An antibody Fv against a RelE/ParE family toxin

The surface our antibody covers belongs to a bacterial RelE/ParE family toxin from a type II toxin-antitoxin system. It takes in a strand near the N-terminus, the helices that follow, and a neighbouring patch of sheet and loop, mixing nonpolar side chains with charged ones. All the structures and binding effects we discuss are computed by a model, and none is measured.

Here is the target: MRERRVVFAPEAAEDLVGLYDWIAQQASPSVAMAYLERVEAFCLRLRIGSERGHLRADIRPGLRIIGFERRLTIAFVVGEDAVTILRVFAAGRNWEQSL

And here is the starting antibody: VH: EVQLVESGGGLVQPGGSLRLSCAASGFTFSSYNMNWVRQAPGKGLEWVGQIKVKLDSYTTHYAESVKGRFTISRDDSKNSLYLQMNSLKTEDTAVYYCARSEQYLTNFEYWGQGTTVTVSS VL: DIVMTQTPLSLSVTPGQPASISCKSSQSFKFDFLKTLINWVLQKPGQSPQRLIYELSYRSSGVPDRFSGSGSGTDFTLKISRVEAEDVGVYYCMQNLKPPTFGQGTKLEIK

Folding the sequences together gives this model.
């Protein structure tokens, strides 16, 4: 099975930091940390079997989307040596306009 | 071979304007976000701003030190990146580099040779 | 903005000896996904900057394996296991969470 690095674009990193801050405000820092750890672990599992999710080449060449716990939509691309996480959107958001 | 060549630098008075260009070759220019980075004489590197590709609506971002005074644009048909600098200050004196990021990233994979801007009375 | 603080600002090294450059961020990169935003740039005398290390620890093409990057939290390090004459120049750390920012630079000289 091909193994690839998982790298986060600055926009995805900002999305995740924003998600952390929002959950920490709405619940607690410990709840936010636990959730972000699960999101990160899910993204890192894409290093193997990277060509998952739904292709949305109609939006952007090579774009794939995959859901996380029906709460997030994760947008990514699969290159030769790396999977790049482009954005992380909250479920129900009209994310297509942002890609 | 990837090449980035800046031009348009020169001597300008405070309050003046100058337009820099960066000519790109050796890659599909329209597929890459492009950046300006500057270096004041004897000083370190400072990111100036970025322009994204057409798919990202050519969105621009700027360092706070230049916001409102500098405008980044691109012409994909001419493989060219531009920096319009208005209301120039002596603090803007620097060598200006254009830099290509890796696709989707801001990790300045390739740099041009730079063009010198001097803002002085 | 995240401030990147380098130490030392100047380093004089005998050829063949190791060198270590420290970079400290004003905000913690506590999550692994933030570490991929740490890079190192080298500017050799009279030349344009060049990417040296990306994604914390990956060497750019053509960079010798005597260069290594590491770190976590607020503390990041570039190590050169055996300094050679061609290594002279100014080394910058940078982070590319928005906006990108650079350290002040560390000038490496041969003693």
């Amino acid at each position: 099975m091909r193994e690839r690095r998982v790298v986060f674009a600055p926009e995805a990193a900002e999305d995740l930091v924003g998600l952390y801050d929002w959950i920490a405000q709405q619940a607690s820092p410990s709840v936010a940390m636990a959730y972000l750890e699960r999101v990160e672990a899910f993204c890192l599992r894409l290093r193997i079997g990277s060509e998952r999710g739904h292709l949305r080449a109609d939006i952007r060449p090579g774009l794939r989307i995959i859901g996380f716990e029906r709460r997030l939509t994760i947008a990514f691309v699969v290159g030769e040596d790396a999977v790049t996480i482009l954005r992380v959107f909250a479920a129900g958001r009209n994310w297509e306009q942002s890609l | 071979e990837v090449q980035l060549v800046e031009s348009g630098g020169g001597l300008v008075q405070p309050g003046g304007s100058l337009r820099l260009s960066c000519a790109a070759s050796g890659f599909t220019f329209s597929s890459y976000n492009m950046n300006w980075v500057r270096q004041a004489p004897g000083k370190g590197l400072e990111w100036v701003g970025q322009i994204k590709v057409k798919l990202d609506s050519y969105t621009t971002h700027y360092a706070e030190s230049v916001k409102g005074r500098f405008t980044i644009s691109r012409d994909d048909s001419k493989n060219s990146l531009y920096l319009q600098m208005n209301s120039l200050k002596t603090e803007d004196t620097a060598v200006y580099y254009c830099a290509r990021s890796e696709q989707y990233l801001t990790n300045f994979e390739y740099w041009g040779q730079g063009t010198t801007v001097t803002v002085s009375s | 903005d995240i401030v990147m603080t380098q130490t030392p600002l100047s380093l004089s090294v005998t050829p063949g000896q190791p060198a270590s450059i420290s970079c400290k961020s004003s905000q913690s990169f506590k999550f692994d996904f933030l570490k991929t935003l740490i890079n190192w740039v080298l500017q050799k005398p009279g030349q344009s900057p060049q990417r040296l290390i990306y994604e914390l620890s990956y060497r750019s093409s053509g960079v010798p394996d005597r260069f290594s990057g590491s770190g976590s939290g607020t503390d990041f390090t570039l190590k050169i296991s055996r300094v050679e004459a061609e290594d002279v120049g100014v080394y910058y750390c940078m982070q590319n969470l928005k906006p990108p920012t650079f350290g002040q630079g560390t000038k490496l000289e041969i003693k």

Antibody residues carry HC for the heavy chain or LC for the light chain, and residues without a prefix are the target's. Numbering runs sequentially along each chain, without an antibody scheme. Each step modifies the best design so far and is compared with it.

We begin in CDR-L1 with LC F31H and LC F33K. The first phenylalanine lies against Y20, M33 and L36, the second among F8, A13, L16, L36 and E40. The variant ranks far worse. The histidine keeps L36 and hydrogen bonds to E40 and the E37 backbone, while the lysine reaches only E40 and L44. Polar contacts seem a poor exchange for rings covering a hydrophobic patch.

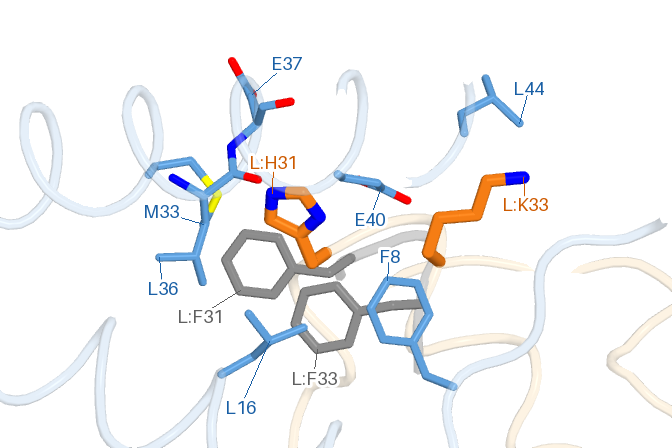
LC F31H and LC F33K near F8, L16, L36 and E40, with old side chains gray, new ones orange and target residues blue. Each close-up shows one of several predicted models, with close polar atoms joined by dashes; the discussion ignores those that don't recur across predictions.

Next come HC L55Y, HC T106F and LC K98N. The leucine rests on R60, the threonine grazes P10, and the lysine forms a salt bridge with E11 while touching E14. The ranking hardly moves, so we keep the starting design. The tyrosine shifts to P61, the phenylalanine covers P10, and HC Y104 gains a hydrogen bond to R60, but the asparagine loses the salt bridge. Gains and losses may cancel.

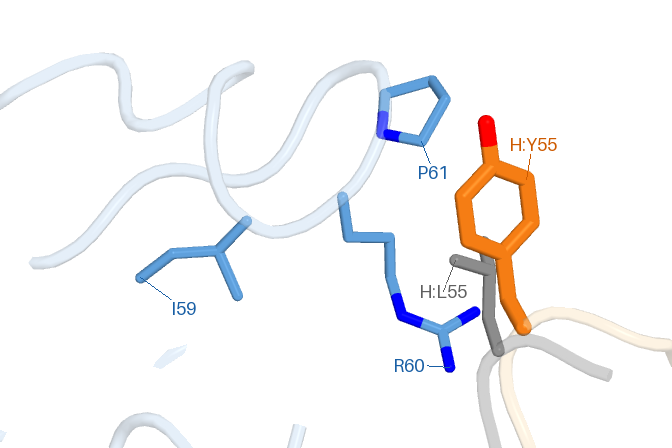
HC L55Y beside I59, R60 and P61.

Now take HC L105W, where the leucine meets V7 and A9, with LC K30T, where the lysine lies along M33. This is a poorer predicted binder. The tryptophan trades A9 for P10, and the threonine scarcely reaches M33. The large ring may fit awkwardly, or the shorter threonine may leave M33 exposed.

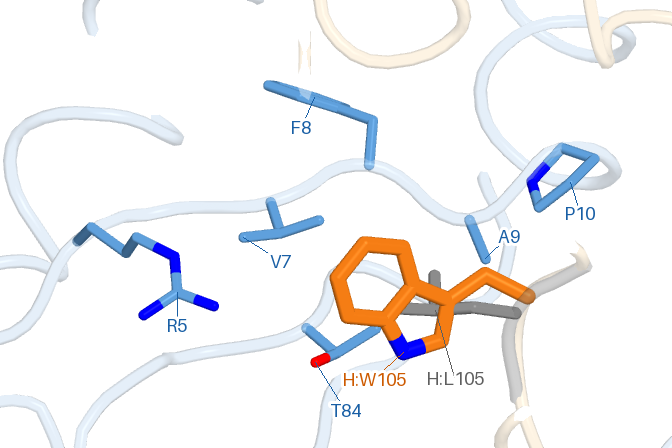
HC L105W near V7, A9 and P10.

The following step combines HC Y104D, LC F31V and LC L97D. The tyrosine contacts R60, V77 and L86, the phenylalanine Y20, M33 and L36, and the leucine A13. By the model, binding becomes far less likely. The antibody cannot be placed reliably, so we have no new contacts to read. Putting carboxylates against nonpolar surface while shrinking a hydrophobic side chain is a plausible cause.

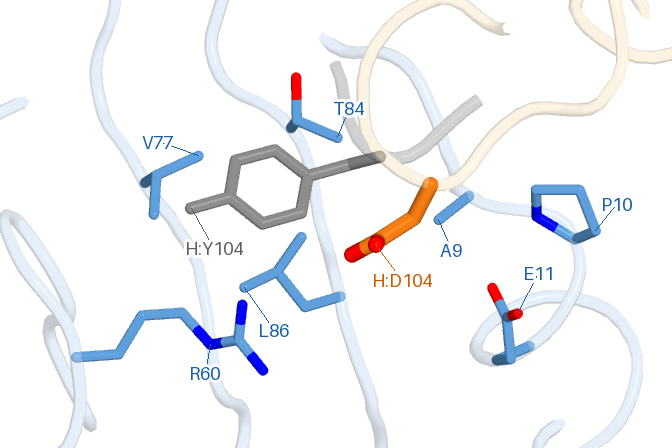
HC Y104D laid onto the earlier design's pose, near R60, V77 and L86.

Consider LC F31M, LC Y54W and LC L97E. These replace the same phenylalanine, a framework tyrosine that brushes R5, and the leucine on A13. The design ranks far worse, and its placement is again uncertain. Both this step and the previous one remove the LC F31 ring and put an acid at LC 97, so either feature could be responsible.

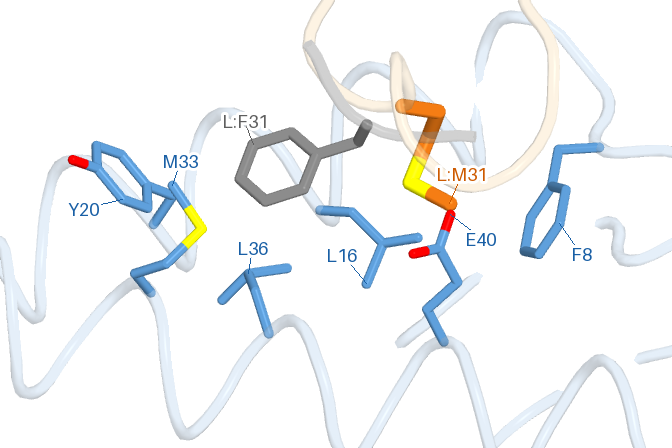
LC F31M laid onto the earlier design's pose, near Y20, M33 and L36.

We turn to HC L55E, LC D32R and LC K98I. The leucine sits on R60, the aspartate makes a backbone hydrogen bond with E40 despite their like charges, and the lysine pairs with E11. The combination is expected to reduce affinity greatly. Neither the glutamate nor the isoleucine holds a contact, and the arginine touches E40 without the hydrogen bond. Opposite charges nearby evidently do not guarantee a salt bridge.

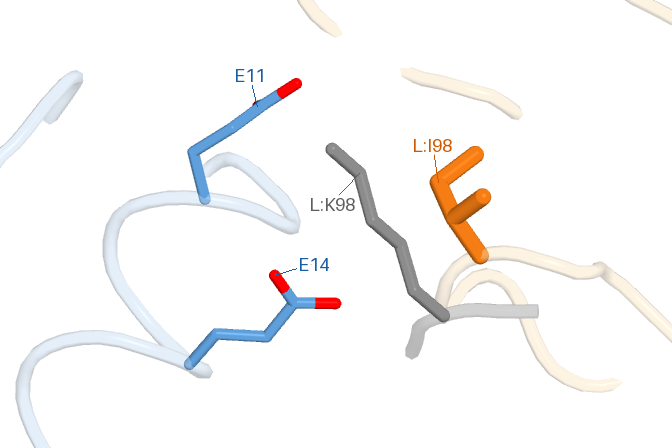
LC K98I with E11 and E14.

HC K52H and LC K98L replace the lysines that form salt bridges with E11. We get a much poorer predicted binder. The histidine only skims E11, and the leucine only skims E14. Since LC K98N was tolerated in a design that retained HC K52, the likely problem is leaving E11 without any positive partner.

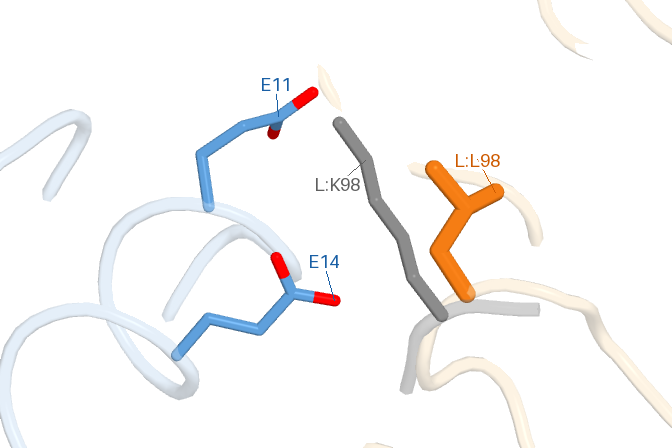
LC K98L with E11 and E14.

With HC Y104N and LC Y58H, we change one tyrosine lying on R60, V77 and L86 and another lying on R5. Predicted affinity is about the same, and the pair is not adopted. The asparagine still reaches L86 and the histidine R5, which suggests that neither tyrosine is essential.

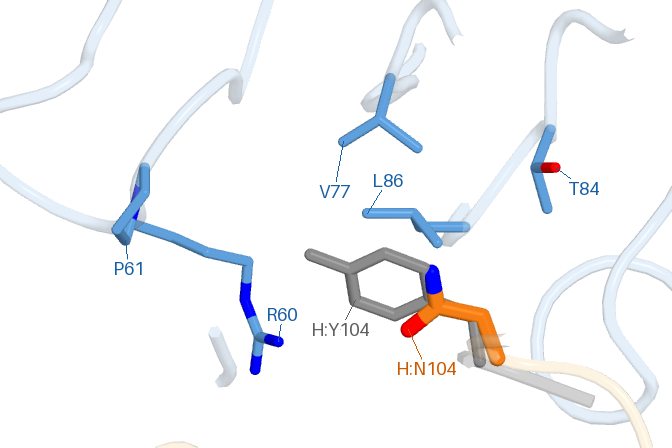
HC Y104N near R60, V77 and L86.

Next are LC T36Q and LC N96Y. The threonine touches V7, and the asparagine is just within reach of P10. This design ranks better, and both substitutions carry forward. The glutamine hydrogen bonds to the backbone of V6 and F8, while the tyrosine settles against P10. An amide suits exposed strand backbone and an aromatic ring suits proline, so both may contribute.

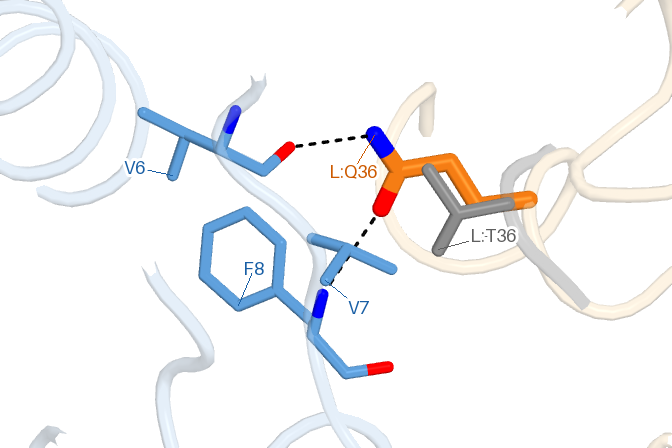
LC T36Q beside V6, V7 and F8.

From there we try LC Q36M and LC Y58R, replacing that backbone-bonded glutamine and the tyrosine on R5. The pair is expected to enhance affinity and gives the best design so far. The methionine rests on V6 without the hydrogen bonds, and the arginine lies along R5 despite their shared charge. Elsewhere, HC Y104 trades R60 for T84 and LC D32 engages E40 more closely, while HC L105 and LC L37 loosen their contacts. These changes do not clearly explain the gain.

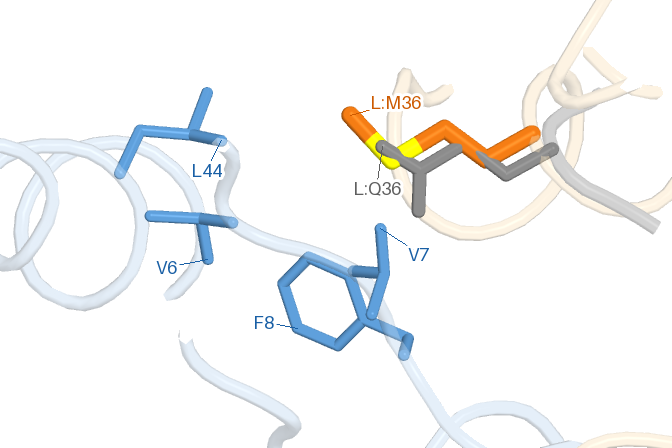
LC Q36M near V6, V7, F8 and L44.

Now HC L55R and HC Y104V alter the leucine on R60 and the tyrosine on V77, T84 and L86. The model finds this variant far less likely to bind. The antibody sits differently, with the valine against E14 and V17 and the arginine holding no contact. Repulsion from R60 or a poor fit of the branched valine might disfavor the earlier arrangement.

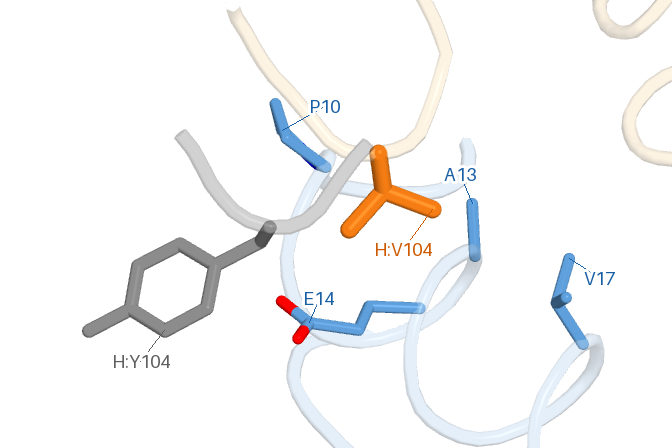
HC Y104V near E14 and V17, with the old binder laid onto the new pose.

Then come HC L105F and LC E55Q. The leucine now only brushes F8, A9, P10 and T84, while the glutamate touches V7 and forms a salt bridge with R5. The result ranks far worse. The phenylalanine makes fuller contact, with V7, A9 and T84, but the glutamine offers R5 only a hydrogen bond. Losing the charge pair is a likely cost, although an aromatic at HC 105 also featured in an earlier decline.

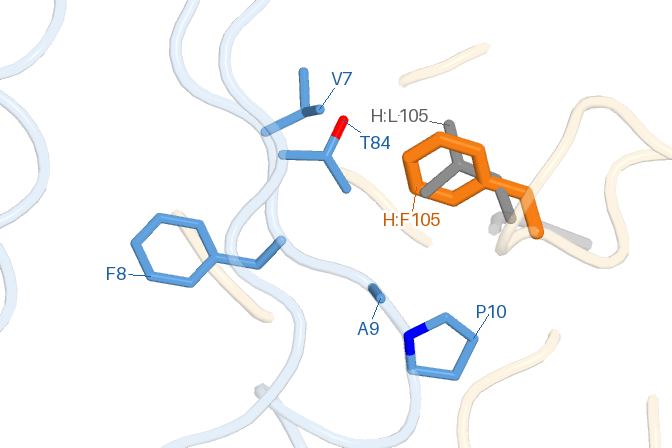
HC L105F near V7, A9 and T84.

Our next step joins HC E109Q, LC D32E and LC M36Q. The heavy-chain glutamate has no lasting target contact, the aspartate engages E40, and the methionine touches V6. This is a better predicted binder, and we keep all three. LC E32 retains the backbone hydrogen bond, reaches L44 and appears to ease the repulsion from E40. LC Q36 restores the bonds to the V6 and F8 backbone. HC Q109 stays off the target, though HC E102 gains a salt bridge with R5. We cannot apportion the credit.

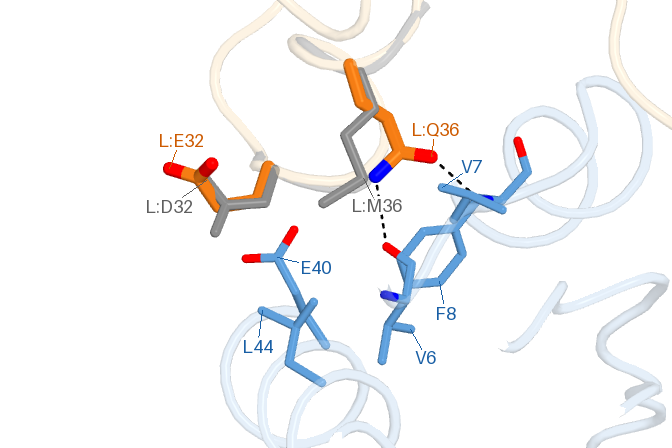
LC M36Q and LC D32E with V6, F8, E40 and L44.

Take LC F33M, LC L37I and LC L97F. The phenylalanine sits among F8, A13, L16, L36 and E40, LC L37 grazes F8 and A13, and LC L97 meets A13 and E14. Together they are expected to reduce affinity. The methionine keeps only F8 and E40, the isoleucine loses touch, and LC Q36 drops its bond to F8, while LC F97 preserves the old contacts. Poorer filling of the hydrophobic patch is the likeliest reason.

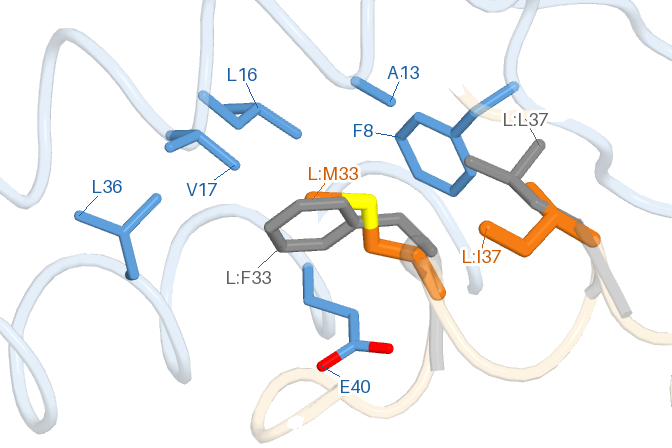
LC F33M and LC L37I near F8, A13, L16 and L36.

HC Y104K, LC F33W and LC Q36I change the tyrosine on V77, T84 and L86, that same phenylalanine, and the glutamine bonded to the strand. Binding is far less likely, by the model, and the antibody shifts position. The lysine pairs with D15 but approaches R87, the tryptophan loses L36, and the isoleucine moves to A13. A bulkier ring and the loss of the amide may together unsettle the fit.

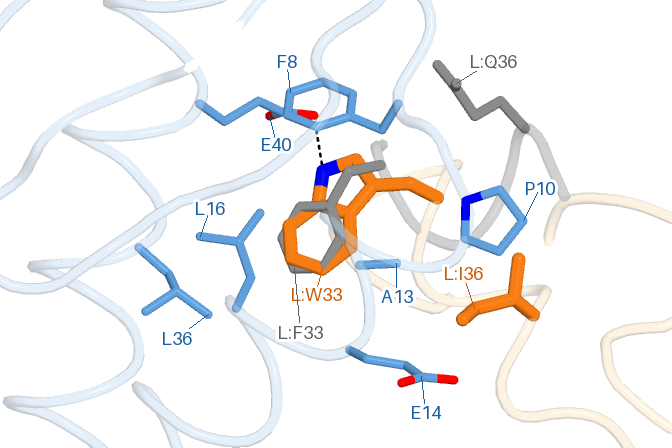
LC F33W and LC Q36I near F8, A13, L16 and E40.

Consider LC K30P, at a lysine just grazing M33, with LC Q36N, at the glutamine bonded to V6 and F8. The variant ranks about level and is not retained. The proline makes no lasting contact, and the asparagine still bonds to the F8 backbone. A shorter amide seems able to do much of the same job.

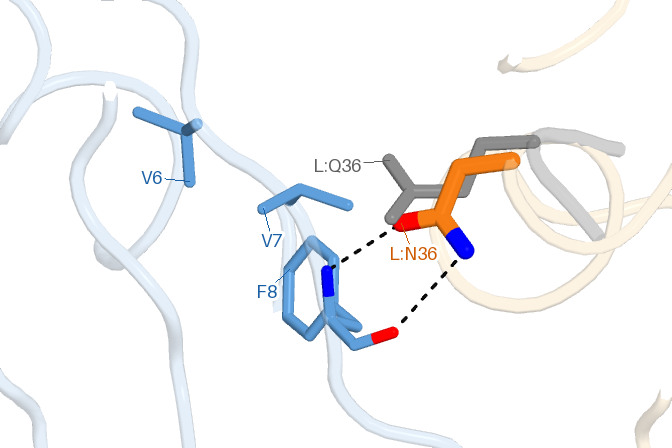
LC Q36N beside V6, V7 and F8.

We move to HC L55I and LC E55A, replacing the leucine on R60 and the glutamate paired with R5. Predicted affinity falls sharply. The isoleucine still contacts R60, but R5 loses its salt bridges to both LC 55 and HC E102, and LC F31 slips off Y20. Alongside the earlier LC E55Q, this points to a need for negative charge here, though neither substitution was tested alone.

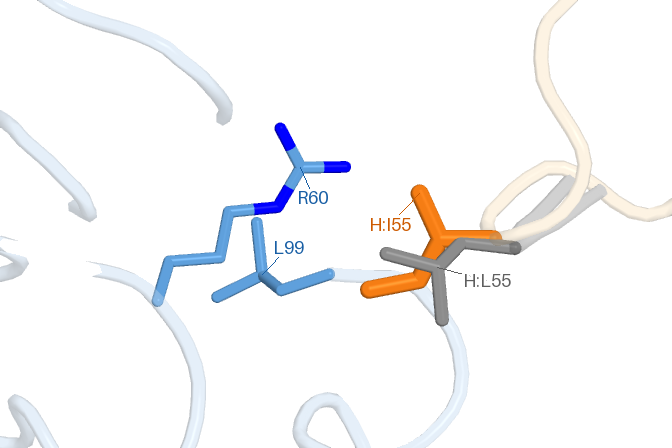
HC L55I near R60 and L99, with the old binder laid onto the new pose.

HC L55G and LC R58N shorten the leucine on R60 and the arginine alongside R5. The design ranks worse. The glycine hardly reaches R60, the asparagine leaves the target, and LC F31 loses contact with E40. Reduced packing probably outweighs any relief of repulsion from R5.

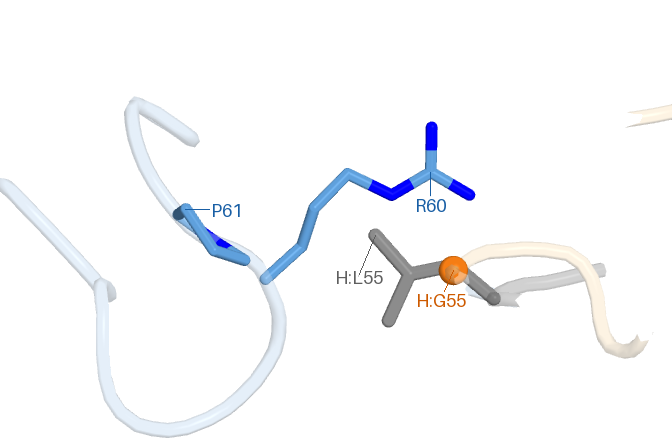
HC L55G beside R60 and P61.

The best design overall therefore carries HC E109Q, LC D32E, LC T36Q, LC Y58R and LC N96Y. It ranks far better than the start, and its interface is predicted with confidence.

Here is its sequence: VH: EVQLVESGGGLVQPGGSLRLSCAASGFTFSSYNMNWVRQAPGKGLEWVGQIKVKLDSYTTHYAESVKGRFTISRDDSKNSLYLQMNSLKTEDTAVYYCARSEQYLTNFQYWGQGTTVTVSS VL: DIVMTQTPLSLSVTPGQPASISCKSSQSFKFEFLKQLINWVLQKPGQSPQRLIYELSRRSSGVPDRFSGSGSGTDFTLKISRVEAEDVGVYYCMQYLKPPTFGQGTKLEIK

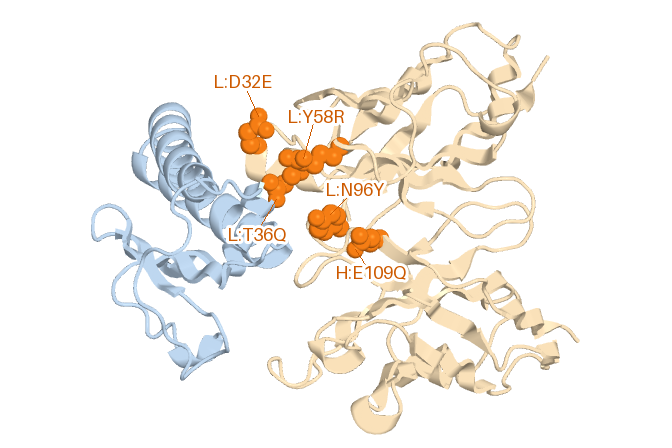
The final complex, with the target pale blue, the antibody pale orange and side chains that differ from the start as orange spheres.

So what does this target want? The predictions favor phenylalanines at LC 31 and LC 33 over the hydrophobic patch formed by F8, L16, Y20, M33 and L36. Beside them, the best design has glutamate at LC 32, tyrosine at LC 96 against P10, and glutamine at LC 36 for the strand backbone, although asparagine and methionine also appear workable there. Around this core, the predictions favor an acid at LC 55 for R5, lysines at HC 52 and LC 98 for E11 and E14, and leucines at HC 55, HC 105 and LC 97.

They disfavor replacing either CDR-L1 phenylalanine, neutralizing LC E55, leaving E11 unpaired, and putting charges at HC 104 or acids at LC 97. Because the substitutions always came in groups, each of these preferences remains an inference.